# Side-chain preferences at the interface of a minibinder with a DinB family protein

Target, a DinB family protein from Arcicella: MTLEQLQYPVGKWAAKENYSSEEIQANIAEVLAYATKFKELTQNLSEEDLEKTYREGSWTIRQVIHHVADTHLWHFIRIKQALTEENPAGVFGNVNALAVLPDTQKAPIEDSLQMIESTHKRYAYVFSNIPASDYGRTYYHPFRQINVTVPQALDMTVWHSRHHYGHILIALGFSI

Starting minibinder, 80 residues: MSEKDKDYEYTMEADGESKVIVSKVKDTIYLDFHLVDPKTGKEKDFEVKLDNAKNMKEYEVYAIVKKILKKYGYELEFPH

The two are predicted to dock like this:
């Protein structure tokens, strides 16, 4: 695999201008499916496996799991920011700095797997109850320097789930 | 040695094997660029200091790094 394929196992995310009702429903179902996919893949991994990387110099599987748990809380809150404020700056943090904190590097993964499960279930519930008239609502993404619509934010969360699930598969030696 | 005095240190990845090590000591942010030419493998290393950066937000640091990398013909990756 090329370095780019290792960094982006499912490609880079790109915002679509419009999403069909069917695409939105499929993305809601996939966010919900990802409530347990990380746990199913990783809960019985050894400490040796959790230290594996998907490329030289990358995060370990442990770091990826904690990163997903942390950042998907922000993904969830940003949807609710867009629903309750007028194009607010989305909540973001320094994911590279978080990755070197002691908990991200060393903590057991069980609590983070539970966080992912609960967050994705709540995310799917919130999104399933958004009226279509609110799909034009946005938050500002300061890293990407774009306004992100509610359906785009959902698509980004699905992409981010597939993306890091792909990293874990690579680190475990599975084909993608 | 200097690692004992750092508030934080982390790496931002650029395209290919290039990277930027970001560190903060007190009110100064250090950007250590390690650029690798993908065709020749030749390396170029240099440092940029951001003074009075105590409260600088990560997306501001990211934007500065992105701009500098682009000047040298590299793209900053966001794989996380």
């Amino acid at each position: 695999m090329t370095l780019e394929q290792l960094q982006y196992p499912v490609g880079k995310w790109a915002a679509k201008e419009n999403y069909s009702s069917e695409e939105i429903q499929a993305n809601i179902a996939e966010v919900l499916a990802y409530a347990t996919k990380f746990k199913e893949l990783t809960q019985n991994l050894s400490e040796e496996d959790l230290e594996k990387t998907y490329r030289e110099g990358s995060w370990t599987i442990r770091q990826v799991i904690h990163h997903v748990a942390d950042t998907h809380l922000w993904h969830f809150i940003r949807i609710k920011q867009a629903l309750t404020e007028e194009n607010p700056a989305g909540v973001f943090g320094n994911v590279n700095a978080l990755a070197v904190l002691p908990d991200t590097q060393k903590a057991p993964i069980e609590d983070s797997l539970q966080m992912i499960e609960s967050t994705h279930k709540r995310y799917a519930y919130v999104f399933s109850n958004i009226p279509a008239s609110d799909y034009g609502r946005t938050y500002y993404h300061p890293f990407r320097q774009i306004n992100v619509t509610v359906p785009q934010a959902l698509d980004m969360t699905v992409w981010h789930s597939r993306h890091h699930y792909g990293h874990i598969l690579i680190a475990l030696g599975f084909s993608i | 040695m200097s690692e004992k005095d750092k508030d934080y240190e982390y790496t931002m990845e650029a395209d290919g094997e290039s990277k930027v090590i970001v560190s903060k000591v007190k009110d100064t942010i250090y950007l250590d660029f390690h650029l690798v030419d993908p065709k020749t493998g030749k390396e170029k290393d240099f440092e940029v200091k951001l003074d009075n950066a105590k409260n600088m937000k990560e997306y501001e640091v990211y934007a500065i790094v992105k701009k500098i990398l682009k000047k040298y013909g590299y793209e900053l990756e966001f794989p996380h």

The target site combined histidines (H67, H160, H163, H164), aromatic residues (Y8, W59, F143, W159) and positive charges (K12, R55, R144). On the binder's first strand, Y10 lay against target N94, N96 and A97, while E58, Y59 and Y62 of its first helix gathered around target F143. The binder's C-terminal tail, E77 to H80, ran from target Y8 toward the histidines.

All structures and effects described here were computed, and none was confirmed by experiment.

## The C-terminal tail and first strand

The first variant carried F78I. Binder F78 had rested against target F143 and R144, with a backbone hydrogen bond to Y8. Predicted binding was about the same, so the starting design remained the current lead. I78 kept only the R144 contact and binder E77 lost its bonds, but new hydrogen bonds from binder H80 may have compensated.

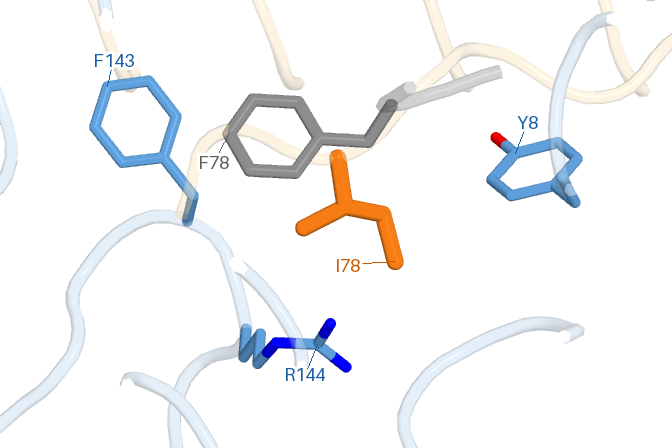
F78I near target Y8, F143 and R144, with the old side chain in gray, the new one in orange and target residues in blue. Only one of the repeated predictions is pictured each time, with dashes for its possible hydrogen bonds; the text goes by what most predictions agree on, which may be fewer bonds.

E13N and P79N replaced a glutamate paired with target R55 and a proline that touched target Y8 and bonded through its backbone to H163. This variant was a better predicted binder and became the current lead. In a shifted pose, N13 hydrogen-bonded to the backbone of target G57. N79 lay against target W59 and H164, hydrogen-bonded to H163, and made backbone bonds to H67 and H160. A polar amide plausibly suited the histidines, although the two mutations were not separated.

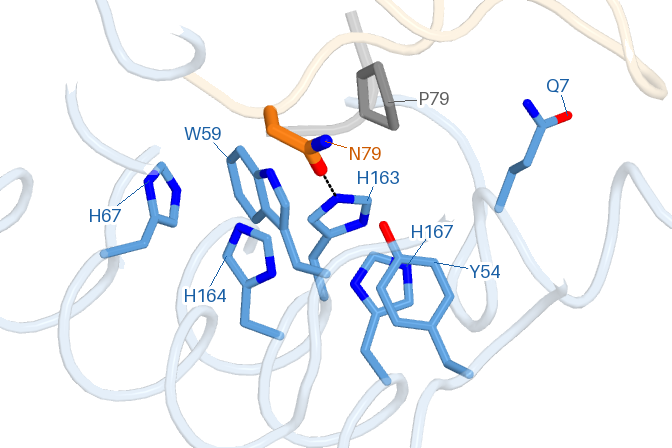
P79N among target W59, H67, H163 and H164.

F78D put a small acid in place of the ring that contacted target F143 and R144. The result was a better predicted binder, and the mutation was carried forward. D78 formed a salt bridge with target R144, nestled against Y8 and W159, and made backbone hydrogen bonds to Y8 and H163. Complementing the arginine's charge appeared more useful than the hydrophobic contact offered by phenylalanine or isoleucine.

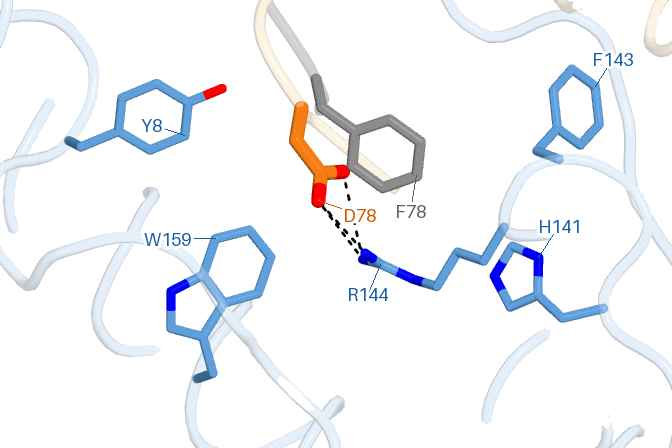
F78D with target Y8, F143, R144 and W159.

D15S was combined with H80I. Binder D15 had grazed target Q7, while H80 by now lay against target V95 and F143 with a backbone bond to H75. The pair gave a better predicted binder, which became the current lead. S15 remained peripheral, I80 contacted target V95, F143 and R144, and binder E58 gained a hydrogen bond to target N94. Isoleucine probably fitted this largely nonpolar patch well, though D15S may also have contributed.

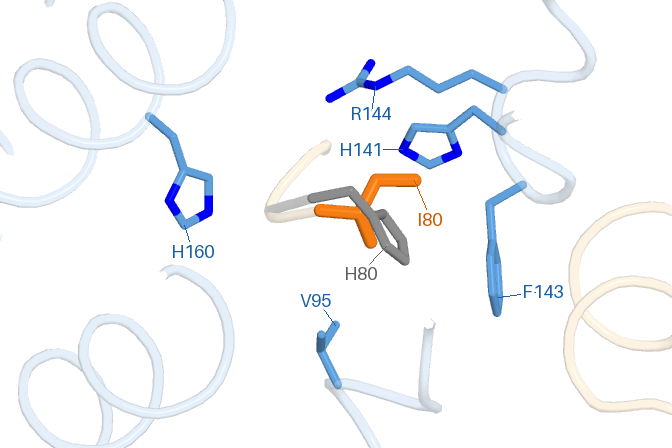
H80I beside target V95, F143 and R144.

## The first helix and the middle of the tail

E58L and E77R removed two acids. Binder E58 had hydrogen-bonded to target N94, and E77 had bonded to target Q7 and Y54 while pairing with R55. The variant was a far poorer predicted binder and was dropped. It could not be placed reliably on the target, so its contacts were unknown. Repulsion from target R55 and the loss of polar bonds were both possible causes.

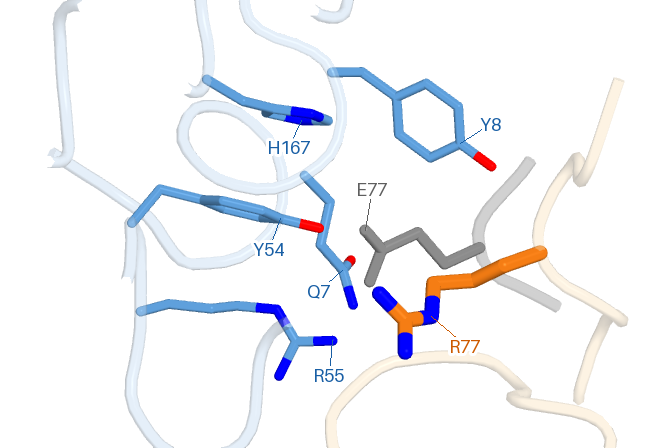
E77R with target Q7, Y54 and R55.

M12G and N79K altered a methionine resting on target N96 and the asparagine among the target histidines. A far poorer predicted binder resulted, leaving the current lead in place. G12 scarcely reached target N96. K79 kept its backbone bonds and its contact with target W59 but lost H163 and H164. Lysine may have fitted the histidines badly, and glycine may have loosened the strand.

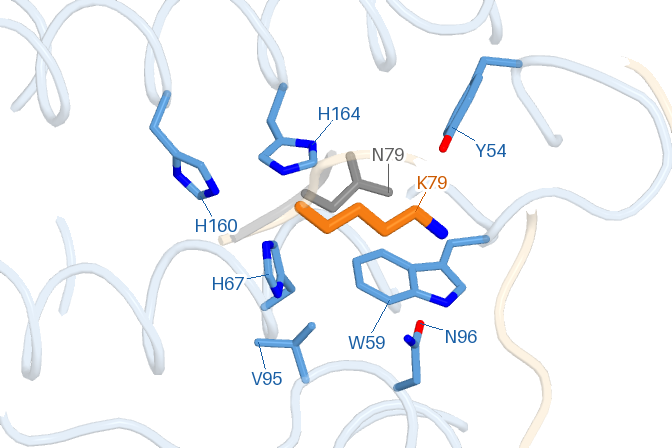
N79K near target W59, H67, H160 and H164.

G16L accompanied N79L. Binder G16 had made backbone hydrogen bonds to target Q7 and R55, and N79 had engaged target W59 and the histidines. This was a poorer predicted binder and was not retained. L16 lost the glycine's bonds, and L79 kept only target W59 and the backbone bond to H67. Leucine could not reproduce the amide's hydrogen bonding, and the loop at position 16 may have needed glycine's flexibility.

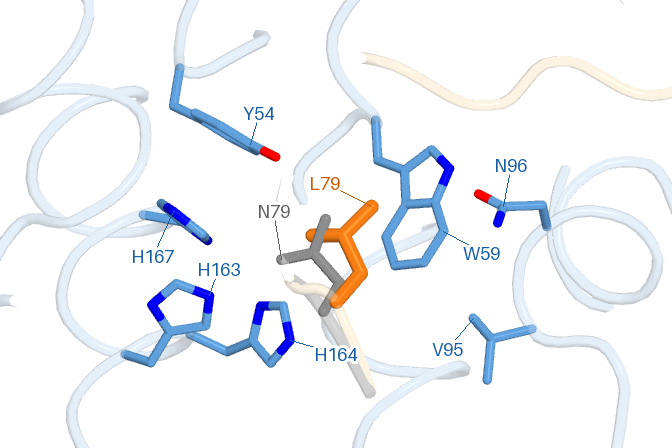
N79L with target W59, H163 and H164.

## The strand's margins and the tail near target Y8

E9I changed a binder residue that only brushed target V100. Predicted binding hardly moved, and the current lead stood. I9 was similarly remote, which probably explained the tolerance.

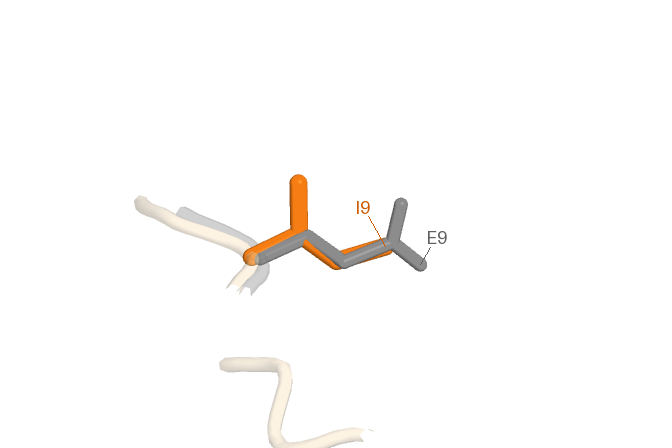
E9I, with no target residue near enough to be drawn.

G16R and D78R replaced the glycine bonded to target Q7 and R55 and the aspartate paired with target R144. Together they made a far poorer predicted binder and were discarded. R16 lost the backbone bonds, while binder R78 placed a positive charge beside target R144 and no longer touched W159. Repulsion was a likely contributor, consistent with the earlier gain from F78D alone.

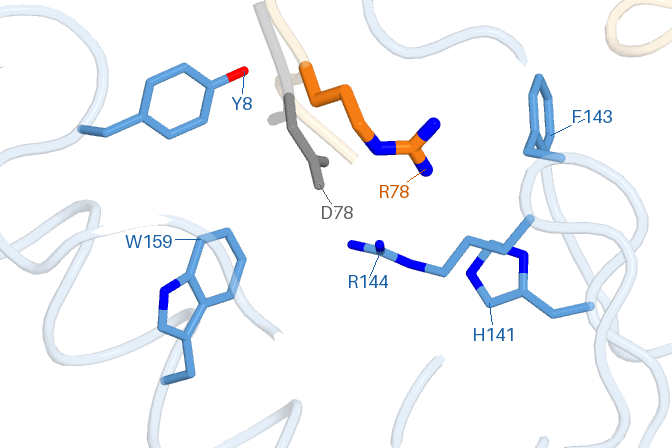
D78R beside target Y8, R144 and W159.

E9R was paired with L76H. Binder E9 had skimmed target V100, and L76 had bonded through its backbone to target Y8. The variant proved a poorer predicted binder and was set aside. Both contacts persisted, although binder D78 lost its contact with target W159. The mutated residues' own contacts did not explain the decline.

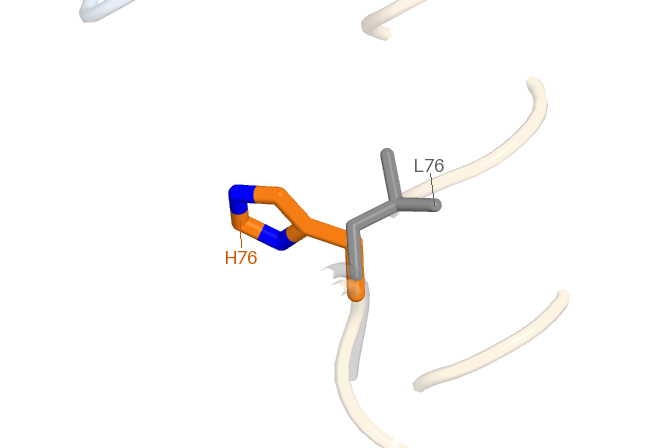
L76H, with no target residue within drawing range.

T11I and E17F changed residues in marginal contact with target N96 and L3, respectively. The variant was neither a better nor a poorer predicted binder to any clear degree, and was not adopted. I11 stayed marginal, while F17 settled against target L3, apparently to little benefit.

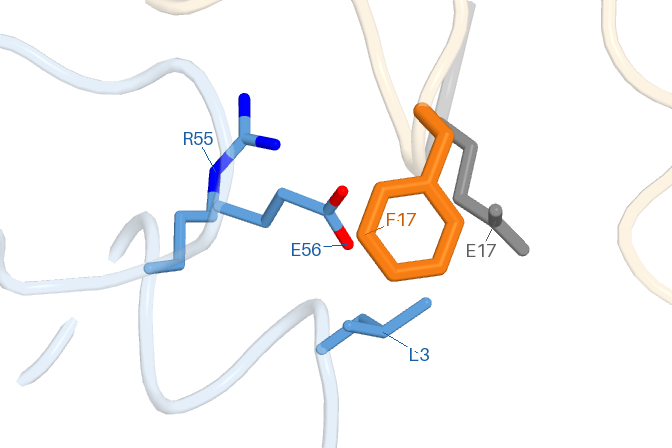
E17F near target L3, R55 and E56.

## The two ends of the tail

E75W and I80S replaced a glutamate paired with target K12 and the isoleucine on target V95, F143 and R144. This variant was a far poorer predicted binder than the current lead, which was kept. W75 traded the salt bridge for contact with target E4, and S80 made only a backbone bond to target H75. Lost charge pairing, lost nonpolar contact or both could have been responsible.

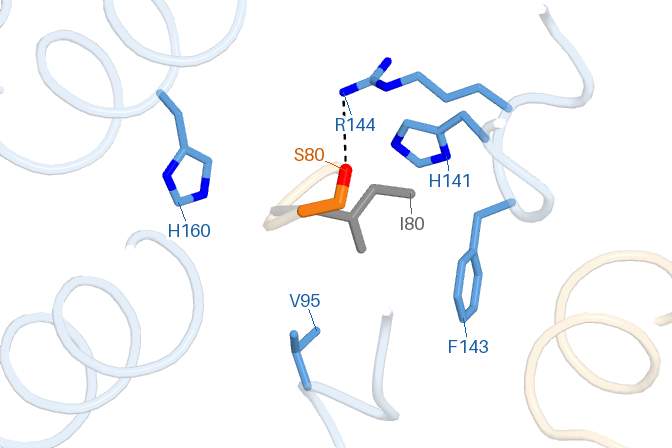
I80S with target V95, F143 and R144.

A14D came with E77P. Binder A14 had a backbone bond to target Q7, and E77 had engaged target Q7, Y54 and R55. The outcome was a far poorer predicted binder, and neither mutation was kept. D14 only grazed target L3, and P77 touched Q7 without polar bonds. The pose shifted, with the binder's own Y8 replacing its Y10 against target N94 and N96. Losing the anchors around target Q7 may have let the strand slide.

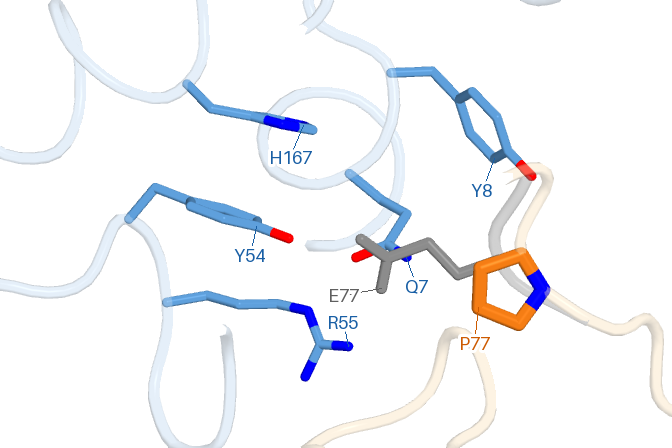
E77P near target Q7, Y54 and R55.

E77K and I80V reversed the charge facing target R55 and shortened the side chain on target V95, F143 and R144. They yielded a far poorer predicted binder and were dropped. K77 lay near the like charge of target R55 without the glutamate's bonds. V80 gained a backbone bond to target H160 but retained only V95 from the patch. Every replacement of binder E77 thus coincided with a large decline, suggesting that the acid mattered, though none was tested alone.

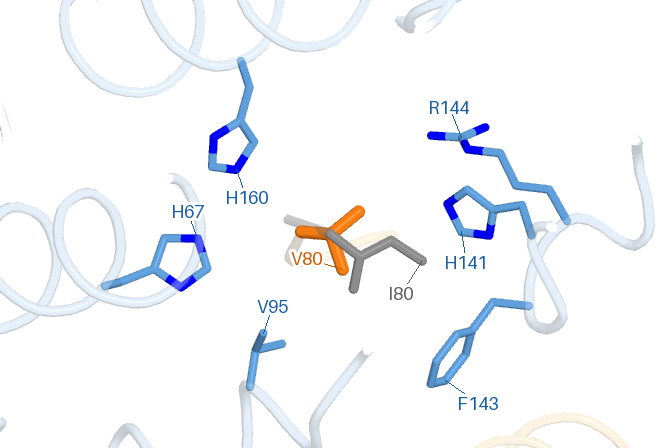
I80V among target V95, F143, R144 and H160.

L76F enlarged the residue whose backbone bonded to target Y8. It produced a poorer predicted binder, and leucine was retained. The backbone bond survived. Elsewhere, binder E17 gained contact with target L3, and binder E58 lost its hydrogen bond to target N94 while gaining contact with F143. These changes offered no clear explanation, though both ring side chains tried here accompanied a decline.

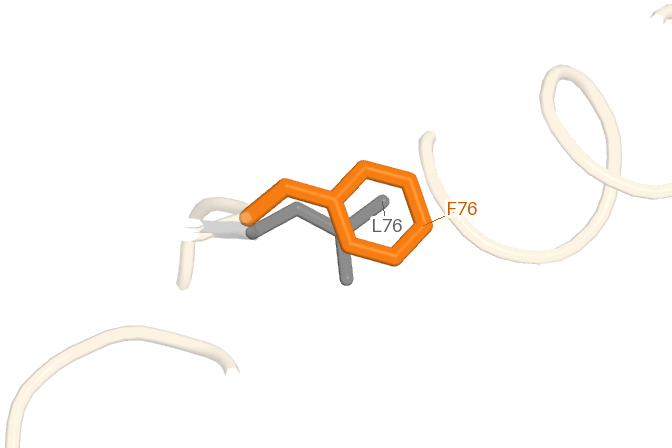
L76F, with no target residue close enough to appear.

## The interface as a whole

The best design overall was a far better predicted binder than the start and had a confidently modelled interface: MSEKDKDYEYTMNASGESKVIVSKVKDTIYLDFHLVDPKTGKEKDFEVKLDNAKNMKEYEVYAIVKKILKKYGYELEDNI

It carried E13N, D15S, F78D, P79N and H80I.

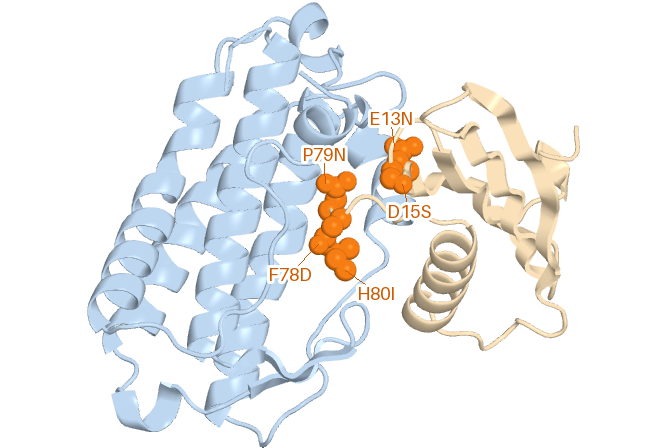
The final complex, with the target in pale blue, the binder in pale orange and side chains that differ from the start as orange spheres.

The predictions favored a binder tail whose acids matched the target's positive charges: E75 with K12, E77 with R55 and D78 with R144. Only the benefit of D78 was isolated by a single mutation. They also favored asparagine at binder position 79 among the target histidines, isoleucine at 80 against target V95 and F143, and leucine at 76. Binder Y10, M12, E58, Y59 and Y62 provided supporting contacts, A14 and G16 supplied backbone bonds, and positions 9, 11 and 17 tolerated hydrophobic replacements without gain.

Mostly on the evidence of paired mutations, the predictions disfavored positive charge at binder positions 77 to 79, proline at 77, leucine at 79, smaller side chains at 80, rings at 76 and bulky replacements for G16.